# Refining an antibody against a Melioribacter HMA domain

Our target is an HMA domain-containing protein from Melioribacter.

Target sequence, possibly a single domain: MNPSGLLFIQYNQEQIYIRKCYKAYKNGGIMQNKEFKIEGMSCHHCVMAVKKELSSLDLESAEVEIGKAVVSYDESKVTEEQIKSAIEEAGYKVVES

Starting antibody Fv, each chain numbered sequentially: VH: EVQLQQSGPVLVKPGASVKISCKASGYDFKYYFLHWVRQSNGKSLEWIGRILAKSGRTSYKHNFKDKASLTVDKSSSTAYMELHSLTSEDSAVYYCARQHLDYWGQGTTLTVSS VL: QAVVTQESALTTSPGETVTLTCRSSTGAVGENLEANWVQEKPDHLFTGLIAGTSNRLPGVPARFSGSLIGDKAALTITGAQTEDEAIYFCALFSDDSFVFGGGTKLTVL

Predicted structure:
Amino acid sequence: MNPSGLLFIQYNQEQIYIRKCYKAYKNGGIMQNKEFKIEGMSCHHCVMAVKKELSSLDLESAEVEIGKAVVSYDESKVTEEQIKSAIEEAGYKVVES
Amino acid sequence: EVQLQQSGPVLVKPGASVKISCKASGYDFKYYFLHWVRQSNGKSLEWIGRILAKSGRTSYKHNFKDKASLTVDKSSSTAYMELHSLTSEDSAVYYCARQHLDYWGQGTTLTVSS
Amino acid sequence: QAVVTQESALTTSPGETVTLTCRSSTGAVGENLEANWVQEKPDHLFTGLIAGTSNRLPGVPARFSGSLIGDKAALTITGAQTEDEAIYFCALFSDDSFVFGGGTKLTVL
Repeated sequence: MNPSGLLFIQYNQEQIYIRKCYKAYKNGGIMQNKEFKIEGMSCHHCVMAVKKELSSLDLESAEVEIGKAVVSYDESKVTEEQIKSAIEEAGYKVVES
Repeated sequence: EVQLQQSGPVLVKPGASVKISCKASGYDFKYYFLHWVRQSNGKSLEWIGRILAKSGRTSYKHNFKDKASLTVDKSSSTAYMELHSLTSEDSAVYYCARQHLDYWGQGTTLTVSS
Repeated sequence: QAVVTQESALTTSPGETVTLTCRSSTGAVGENLEANWVQEKPDHLFTGLIAGTSNRLPGVPARFSGSLIGDKAALTITGAQTEDEAIYFCALFSDDSFVFGGGTKLTVL
């Protein structure tokens, strides 16, 4: 691919990204991205257990690692308390939202 | 300073039921699973099941599903395992262990003798 | 169903490095089948050492480490001490349940 073609591809990807952000803003409630600190996680299975419980919620995304979960969600579909409760159902204590 | 204190040894006849207790202290009891494990004749450990203190949700090994019933009393930070329809094959030392198997109770010896 | 296999016995000396292994008949140890290591000392004194295959639990001496060797879980004691004489159980976790190995009796002479 020549330099002009590469720049055109990068530009189009930015335009697609901008359109996706605009569509999310227009069609949804308030999208939240929040970090939940989690005590008691000491394994990859702990991460998978939290992911499993979170998968029952209608979330945009969930990034889980030892000690925390970063969750993107539409406030009109899922509450912060539902997310906290799902994490606790995996067997871990949420210490900050 | 996490402690799991189990009830004392039990001697019963075949067909009986028993309830073993596990009192927890030194940690936030309701947020963690408590596991139950047994050891027969110094052999390998067998996982029986687990219970989440907050919700009472349980998981059991398939062969223990009709043998064991796990409950909790959150107000006293105590977990219970009831064992049903006992046979001599159920004679073992029974343990509670906290999530990640990090802290264990001292064990409860169950002897089922005809 | 799964059979978890460990060495039945190992002998080491104070100061030596010893490695215990743990394998499953049904699959490789990894992200979907993680290992816990538990120490049993005389009079039924059980203590957890390792969770999640490699994560040392709080309060466990630094000489204990968990790792993968191929498809097996491994517990390594670097600089074994006489107090490490014990039985070591591997517990493999999947589907909300544990399956224990038969235990490895470690003798430190």

Every structure and outcome here is a computed prediction, and none has been checked by experiment.

## 1. Light-chain N55K

We begin in CDR-L2, where light-chain N55K is predicted to be neutral. Asn55 rests against target Ser42 and hydrogen-bonds to its backbone. Lysine keeps only the packing, while light-chain Glu31 gains a backbone hydrogen bond with target His44, perhaps compensating. The starting design remains the current lead.

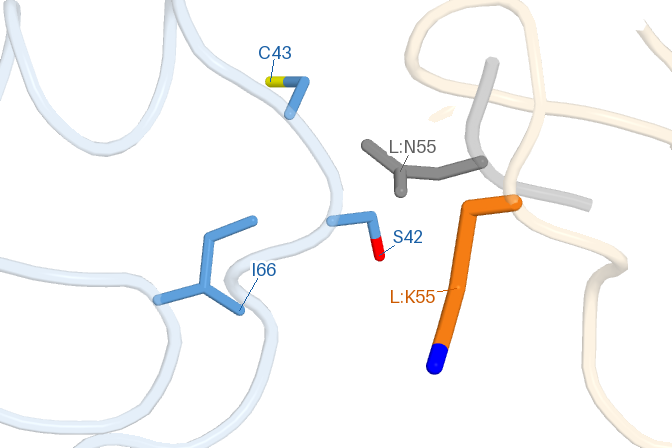
Light-chain N55K, with the old side chain gray, the new one orange, and target Ser42, Cys43 and Ile66 blue. The close-ups each come from a single predicted structure, whose polar contacts are dashed; a bond that most other predictions lack is treated as absent in the text.

## 2. Heavy-chain R57I, light-chain N55H

Combining heavy-chain R57I with light-chain N55H is predicted to be strongly deleterious. In CDR-H2, Arg57 forms salt bridges with target Glu53 and Glu89, which isoleucine cannot do. That is a plausible cause, but the mutant cannot be placed reliably, and the histidine may contribute.

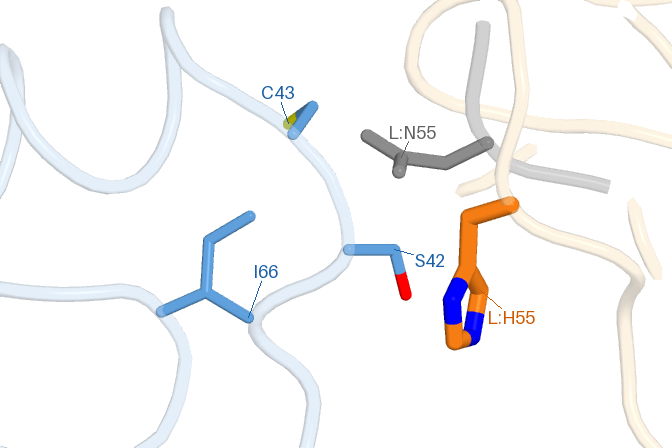
Light-chain N55H beside target Ser42, Cys43 and Ile66.

## 3. Heavy-chain L52D

Heavy-chain L52D, also in CDR-H2, is predicted to be highly deleterious. Leucine lies against target Glu89. The mutant's position is uncertain, but we can infer that a negative charge is unwelcome beside that acidic helix.

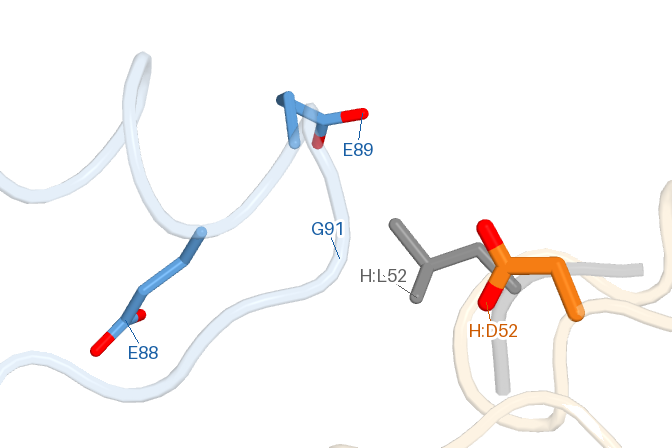
Heavy-chain L52D with target Glu88, Glu89 and Gly91.

## 4. Heavy-chain D28A and Y31W

In CDR-H1, heavy-chain D28A plus Y31W is predicted to be severely deleterious. Asp28 pairs with the charge of target Lys93, and Tyr31 leans on target Glu88 and Lys93. Alanine forfeits the salt bridge and tryptophan may be too bulky, though no dependable complex emerges to show either effect.

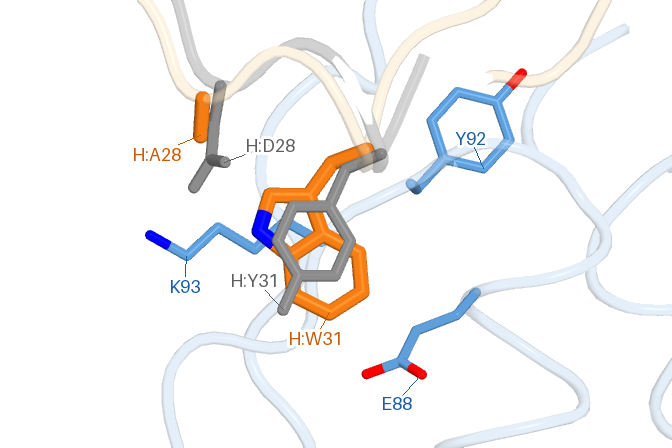
Heavy-chain D28A and Y31W near target Glu88, Tyr92 and Lys93.

## 5. Heavy-chain Y32M and F33T

Further along that loop, heavy-chain Y32M with F33T is predicted to be deleterious. Tyr32 only grazes target Gly40 and Gly91, whereas Phe33 sits against Gly91. Threonine may cover that spot poorly, but the two replacements arrive together and the mutant's docking is unresolved.

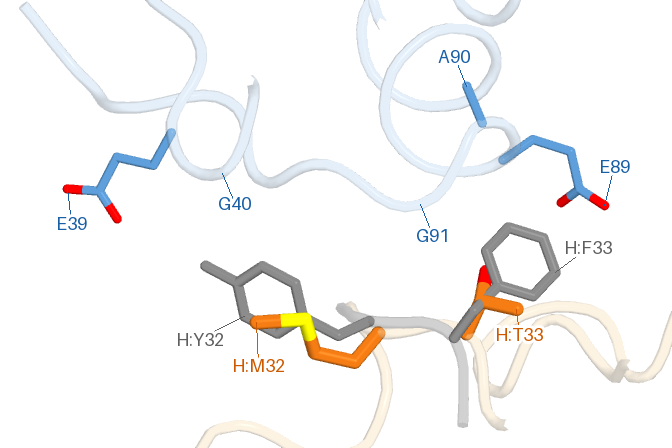
Heavy-chain Y32M and F33T with target Gly40, Ala90 and Gly91.

## 6. Heavy-chain H100G

Now to CDR-H3, where the prediction for heavy-chain H100G is strongly deleterious. His100 hydrogen-bonds to target Ser42 and the backbone of Gly40. Glycine has no side chain to reach them, which may explain why the mutant finds no convincing fit.

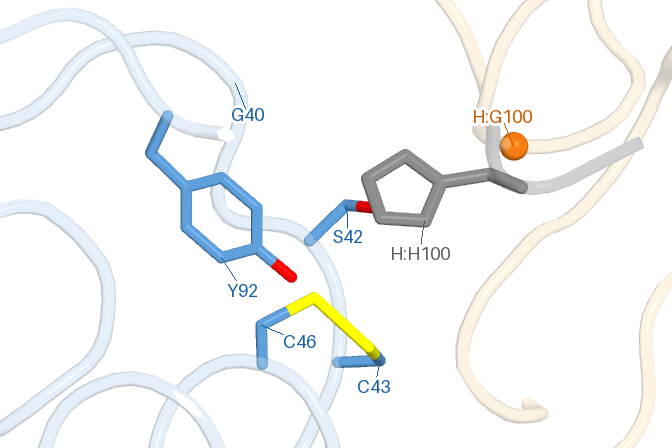
Heavy-chain H100G facing target Gly40, Ser42 and Tyr92.

## 7. Heavy-chain F33W and Q99E

Together, heavy-chain F33W and Q99E are predicted to be beneficial, and this mutant becomes the current lead. Tryptophan, which has a ring NH that phenylalanine lacks, hydrogen-bonds to the backbone of target Ala90. Heavy-chain Leu52 takes up packing against target Gly91.

In CDR-H3, Glu99 loses glutamine's bond to the Gly91 backbone, and its packing against target Tyr92 fades to a touch. Tryptophan looks the likelier contributor, but neither replacement is tested alone.

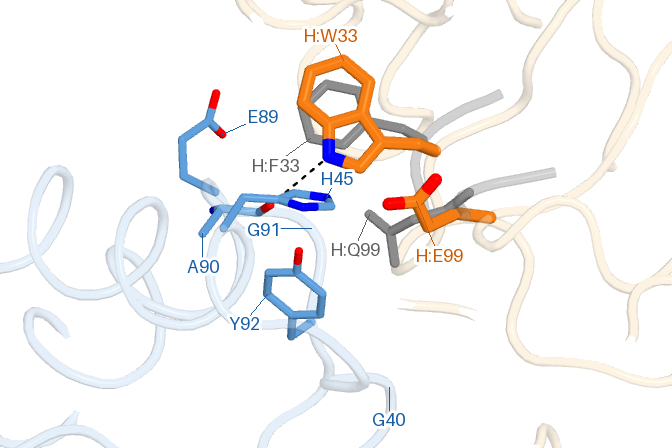
Heavy-chain F33W and Q99E around target Ala90, Gly91 and Tyr92.

## 8. Light-chain E34G

Light-chain E34G, in CDR-L1, is predicted to be severely deleterious. Glu34 nestles against target Cys43 and His44, and hydrogen-bonds to the His44 and His45 backbones and the His45 side chain. Glycine removes this apparent anchor, and the modelled complex becomes unreliable.

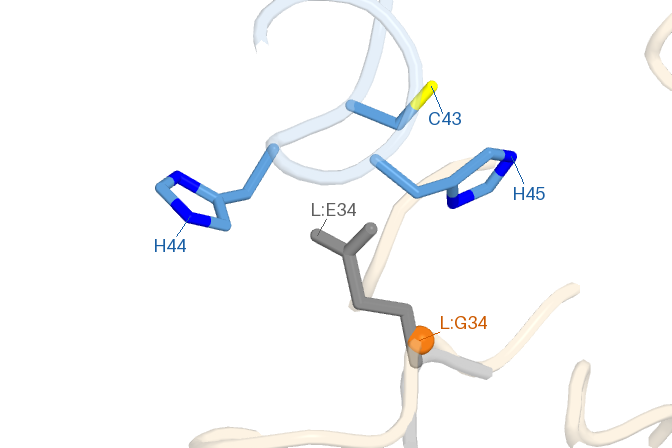
Light-chain E34G, overlaid on the earlier design's pose, with target Cys43, His44 and His45.

## 9. Heavy-chain R57N, light-chain A51H

The mutant carrying heavy-chain R57N and light-chain A51H is predicted to be highly deleterious. Asn57 hydrogen-bonds to target Glu89 but loses both of arginine's salt bridges. Heavy-chain Asp28 also loses its bridge, and heavy-chain His100 its packing against target Ser42. In the framework, His51 bonds to Ser42, which alanine hardly reaches, but this seems too little compensation.

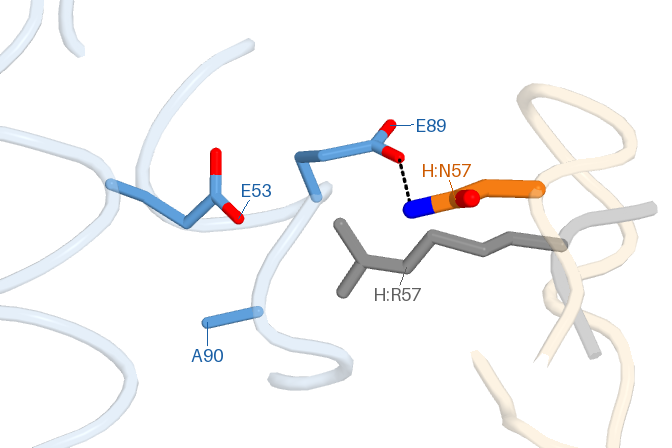
Heavy-chain R57N opposite target Glu53, Glu89 and Ala90.

## 10. Heavy-chain K54R, light-chain E31L

Pairing heavy-chain K54R with light-chain E31L is predicted to be beneficial, so both join the current lead. In CDR-H2, Lys54 hydrogen-bonds to target Ser85 and forms a salt bridge with Glu88. Arginine bridges to Glu89 instead and lies along both glutamates. Leu31 keeps the contact with target His44 while shedding a charge. Either change could account for the gain.

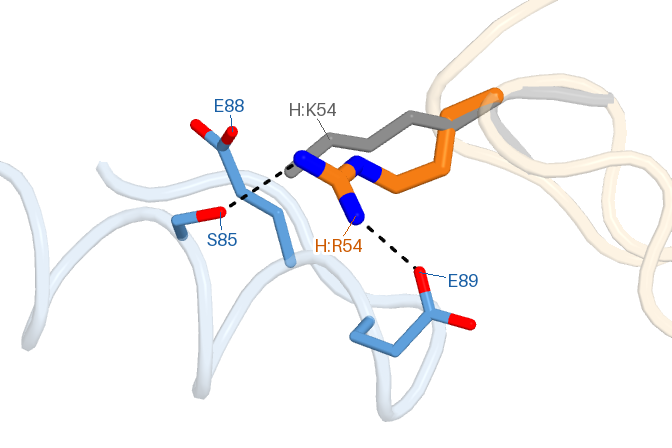
Heavy-chain K54R alongside target Ser85, Glu88 and Glu89.

## 11. Heavy-chain L52N, light-chain N55T

Heavy-chain L52N with light-chain N55T is predicted to be deleterious. Thr55 preserves the contacts with target Ser42. Asn52 trades packing against target Glu89 and Gly91 for a hydrogen bond to the Glu89 backbone, while heavy-chain Arg57 loses its own bond there. As with aspartate, a polar residue seems a poor substitute for leucine.

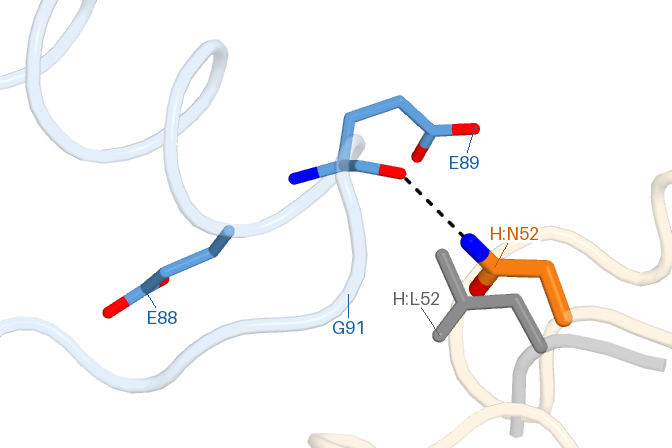
Heavy-chain L52N near target Glu88, Glu89 and Gly91.

## 12. Heavy-chain Y31L, light-chain E34Y

For heavy-chain Y31L plus light-chain E34Y, the predicted effect is strongly deleterious. One replacement takes the ring away from target Glu88 and Lys93, and the other substitutes a bulky ring for the carboxylate holding target His44 and His45. No trustworthy arrangement results, and we cannot divide the blame.

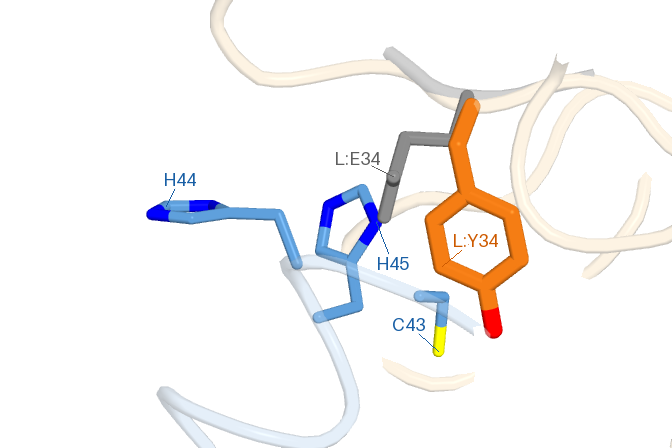
Light-chain E34Y, superimposed on the earlier design's pose, beside target Cys43, His44 and His45.

## 13. Heavy-chain R54N, light-chain A51S

Next, heavy-chain R54N with light-chain A51S is predicted to be deleterious. Asn54, shorter and uncharged, loses arginine's hold on target Glu88 and Glu89. Ser51 adds hydrogen bonds to target Ser42, and heavy-chain His100 swaps packing for a bond there. Again, gains at Ser42 seem not to offset losses at the acidic helix.

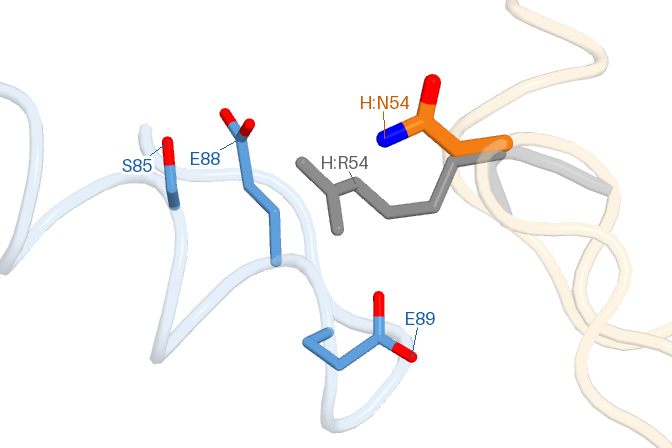
Heavy-chain R54N with target Ser85, Glu88 and Glu89.

## 14. Heavy-chain Y31N

On its own, heavy-chain Y31N is predicted to be highly deleterious. Asparagine still touches target Lys93 but no longer rests against Glu88, suggesting that this position needs a broad surface spanning both.

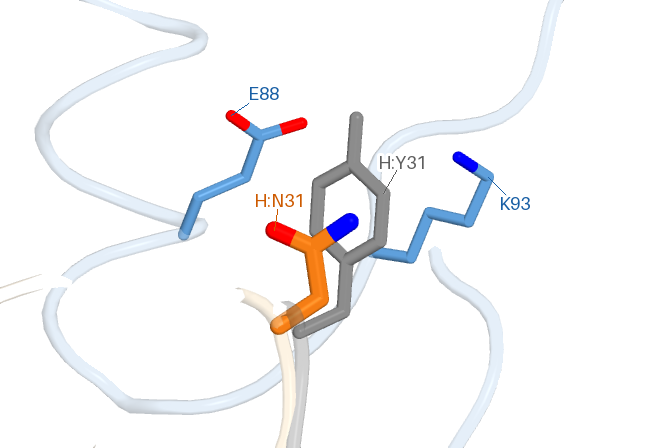
Heavy-chain Y31N beside target Glu88 and Lys93.

## 15. Light-chain E34Q

Light-chain E34Q is predicted to be severely deleterious. Glutamine is about the size of glutamate, yet the mutant has no well-defined placement. Target His44 and His45 begin a helix, where exposed backbone NH groups typically welcome a negative charge, so the carboxylate itself probably matters.

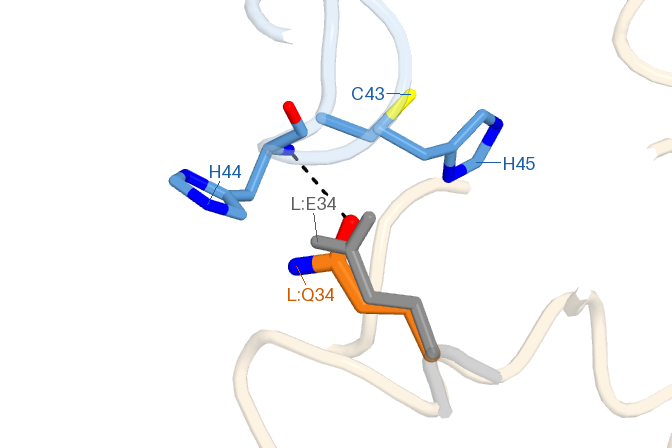
Light-chain E34Q facing target Cys43, His44 and His45.

## 16. Heavy-chain Y31F

The prediction for heavy-chain Y31F is neutral, and the current lead keeps tyrosine. Phenylalanine covers target Glu88 and Lys93 just as tyrosine does, so in this setting the ring appears to matter more than the hydroxyl.

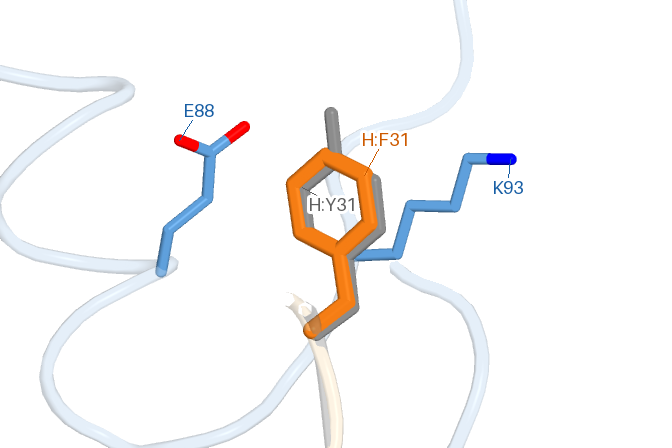
Heavy-chain Y31F next to target Glu88 and Lys93.

## 17. Heavy-chain Y32G

Heavy-chain Y32G is predicted to be beneficial and enters the current lead. Tyr32 has no lasting target contact by now, whereas glycine makes a backbone-to-backbone hydrogen bond with target Gly91, perhaps because the loop can settle closer. Heavy-chain Tyr31 gains a bond to target Glu88, and heavy-chain Glu99 bonds to and packs against target Tyr92. Light-chain Asn55 loses its packing against target Ser42.

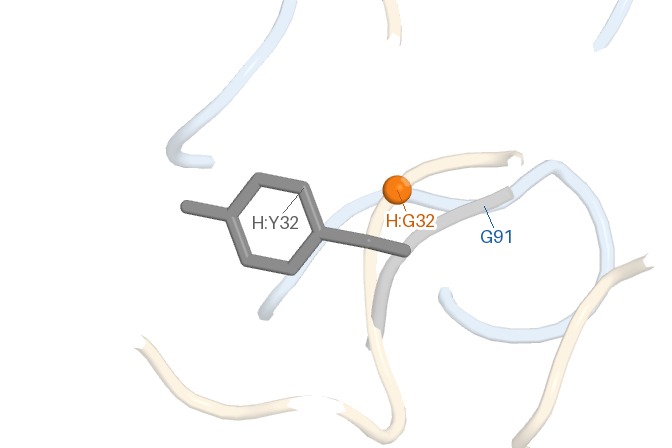
Heavy-chain Y32G with target Gly91.

## What this target wants

The best design carries heavy-chain Y32G, F33W, K54R and Q99E, plus light-chain E31L. Its interface is confidently modelled and predicted to be far better than the starting one.

Final sequence: VH: EVQLQQSGPVLVKPGASVKISCKASGYDFKYGWLHWVRQSNGKSLEWIGRILARSGRTSYKHNFKDKASLTVDKSSSTAYMELHSLTSEDSAVYYCAREHLDYWGQGTTLTVSS VL: QAVVTQESALTTSPGETVTLTCRSSTGAVGLNLEANWVQEKPDHLFTGLIAGTSNRLPGVPARFSGSLIGDKAALTITGAQTEDEAIYFCALFSDDSFVFGGGTKLTVL

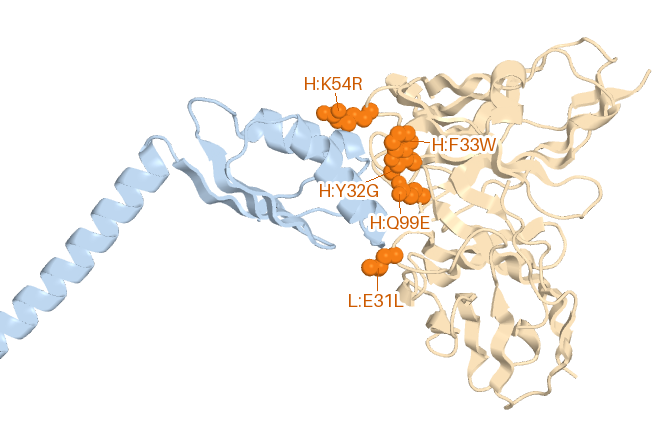
The whole final complex, with the target pale blue, the binder pale orange and the changed side chains as orange spheres.

So what do the predictions favor? Opposite target Glu53, Glu88 and Glu89, they favor long, positive side chains, heavy-chain Arg54 and Arg57, with nonpolar Leu52 packing alongside. Across target Glu88 and Lys93, they favor tyrosine or phenylalanine at heavy-chain 31. Near the target backbone at Ala90 and Gly91, they favor heavy-chain Gly32, along with Trp33 and Glu99, which are supported only as a pair.

At the other patch, target Gly40 to His45, the preferred anchors are heavy-chain His100 and the carboxylate of light-chain Glu34, while light-chain 55 tolerates at least lysine.

The predictions argue against removing those anchors, making heavy-chain 52 polar, dropping the ring at heavy-chain 31, or giving up the CDR-H2 salt bridges for extra hydrogen bonds to target Ser42.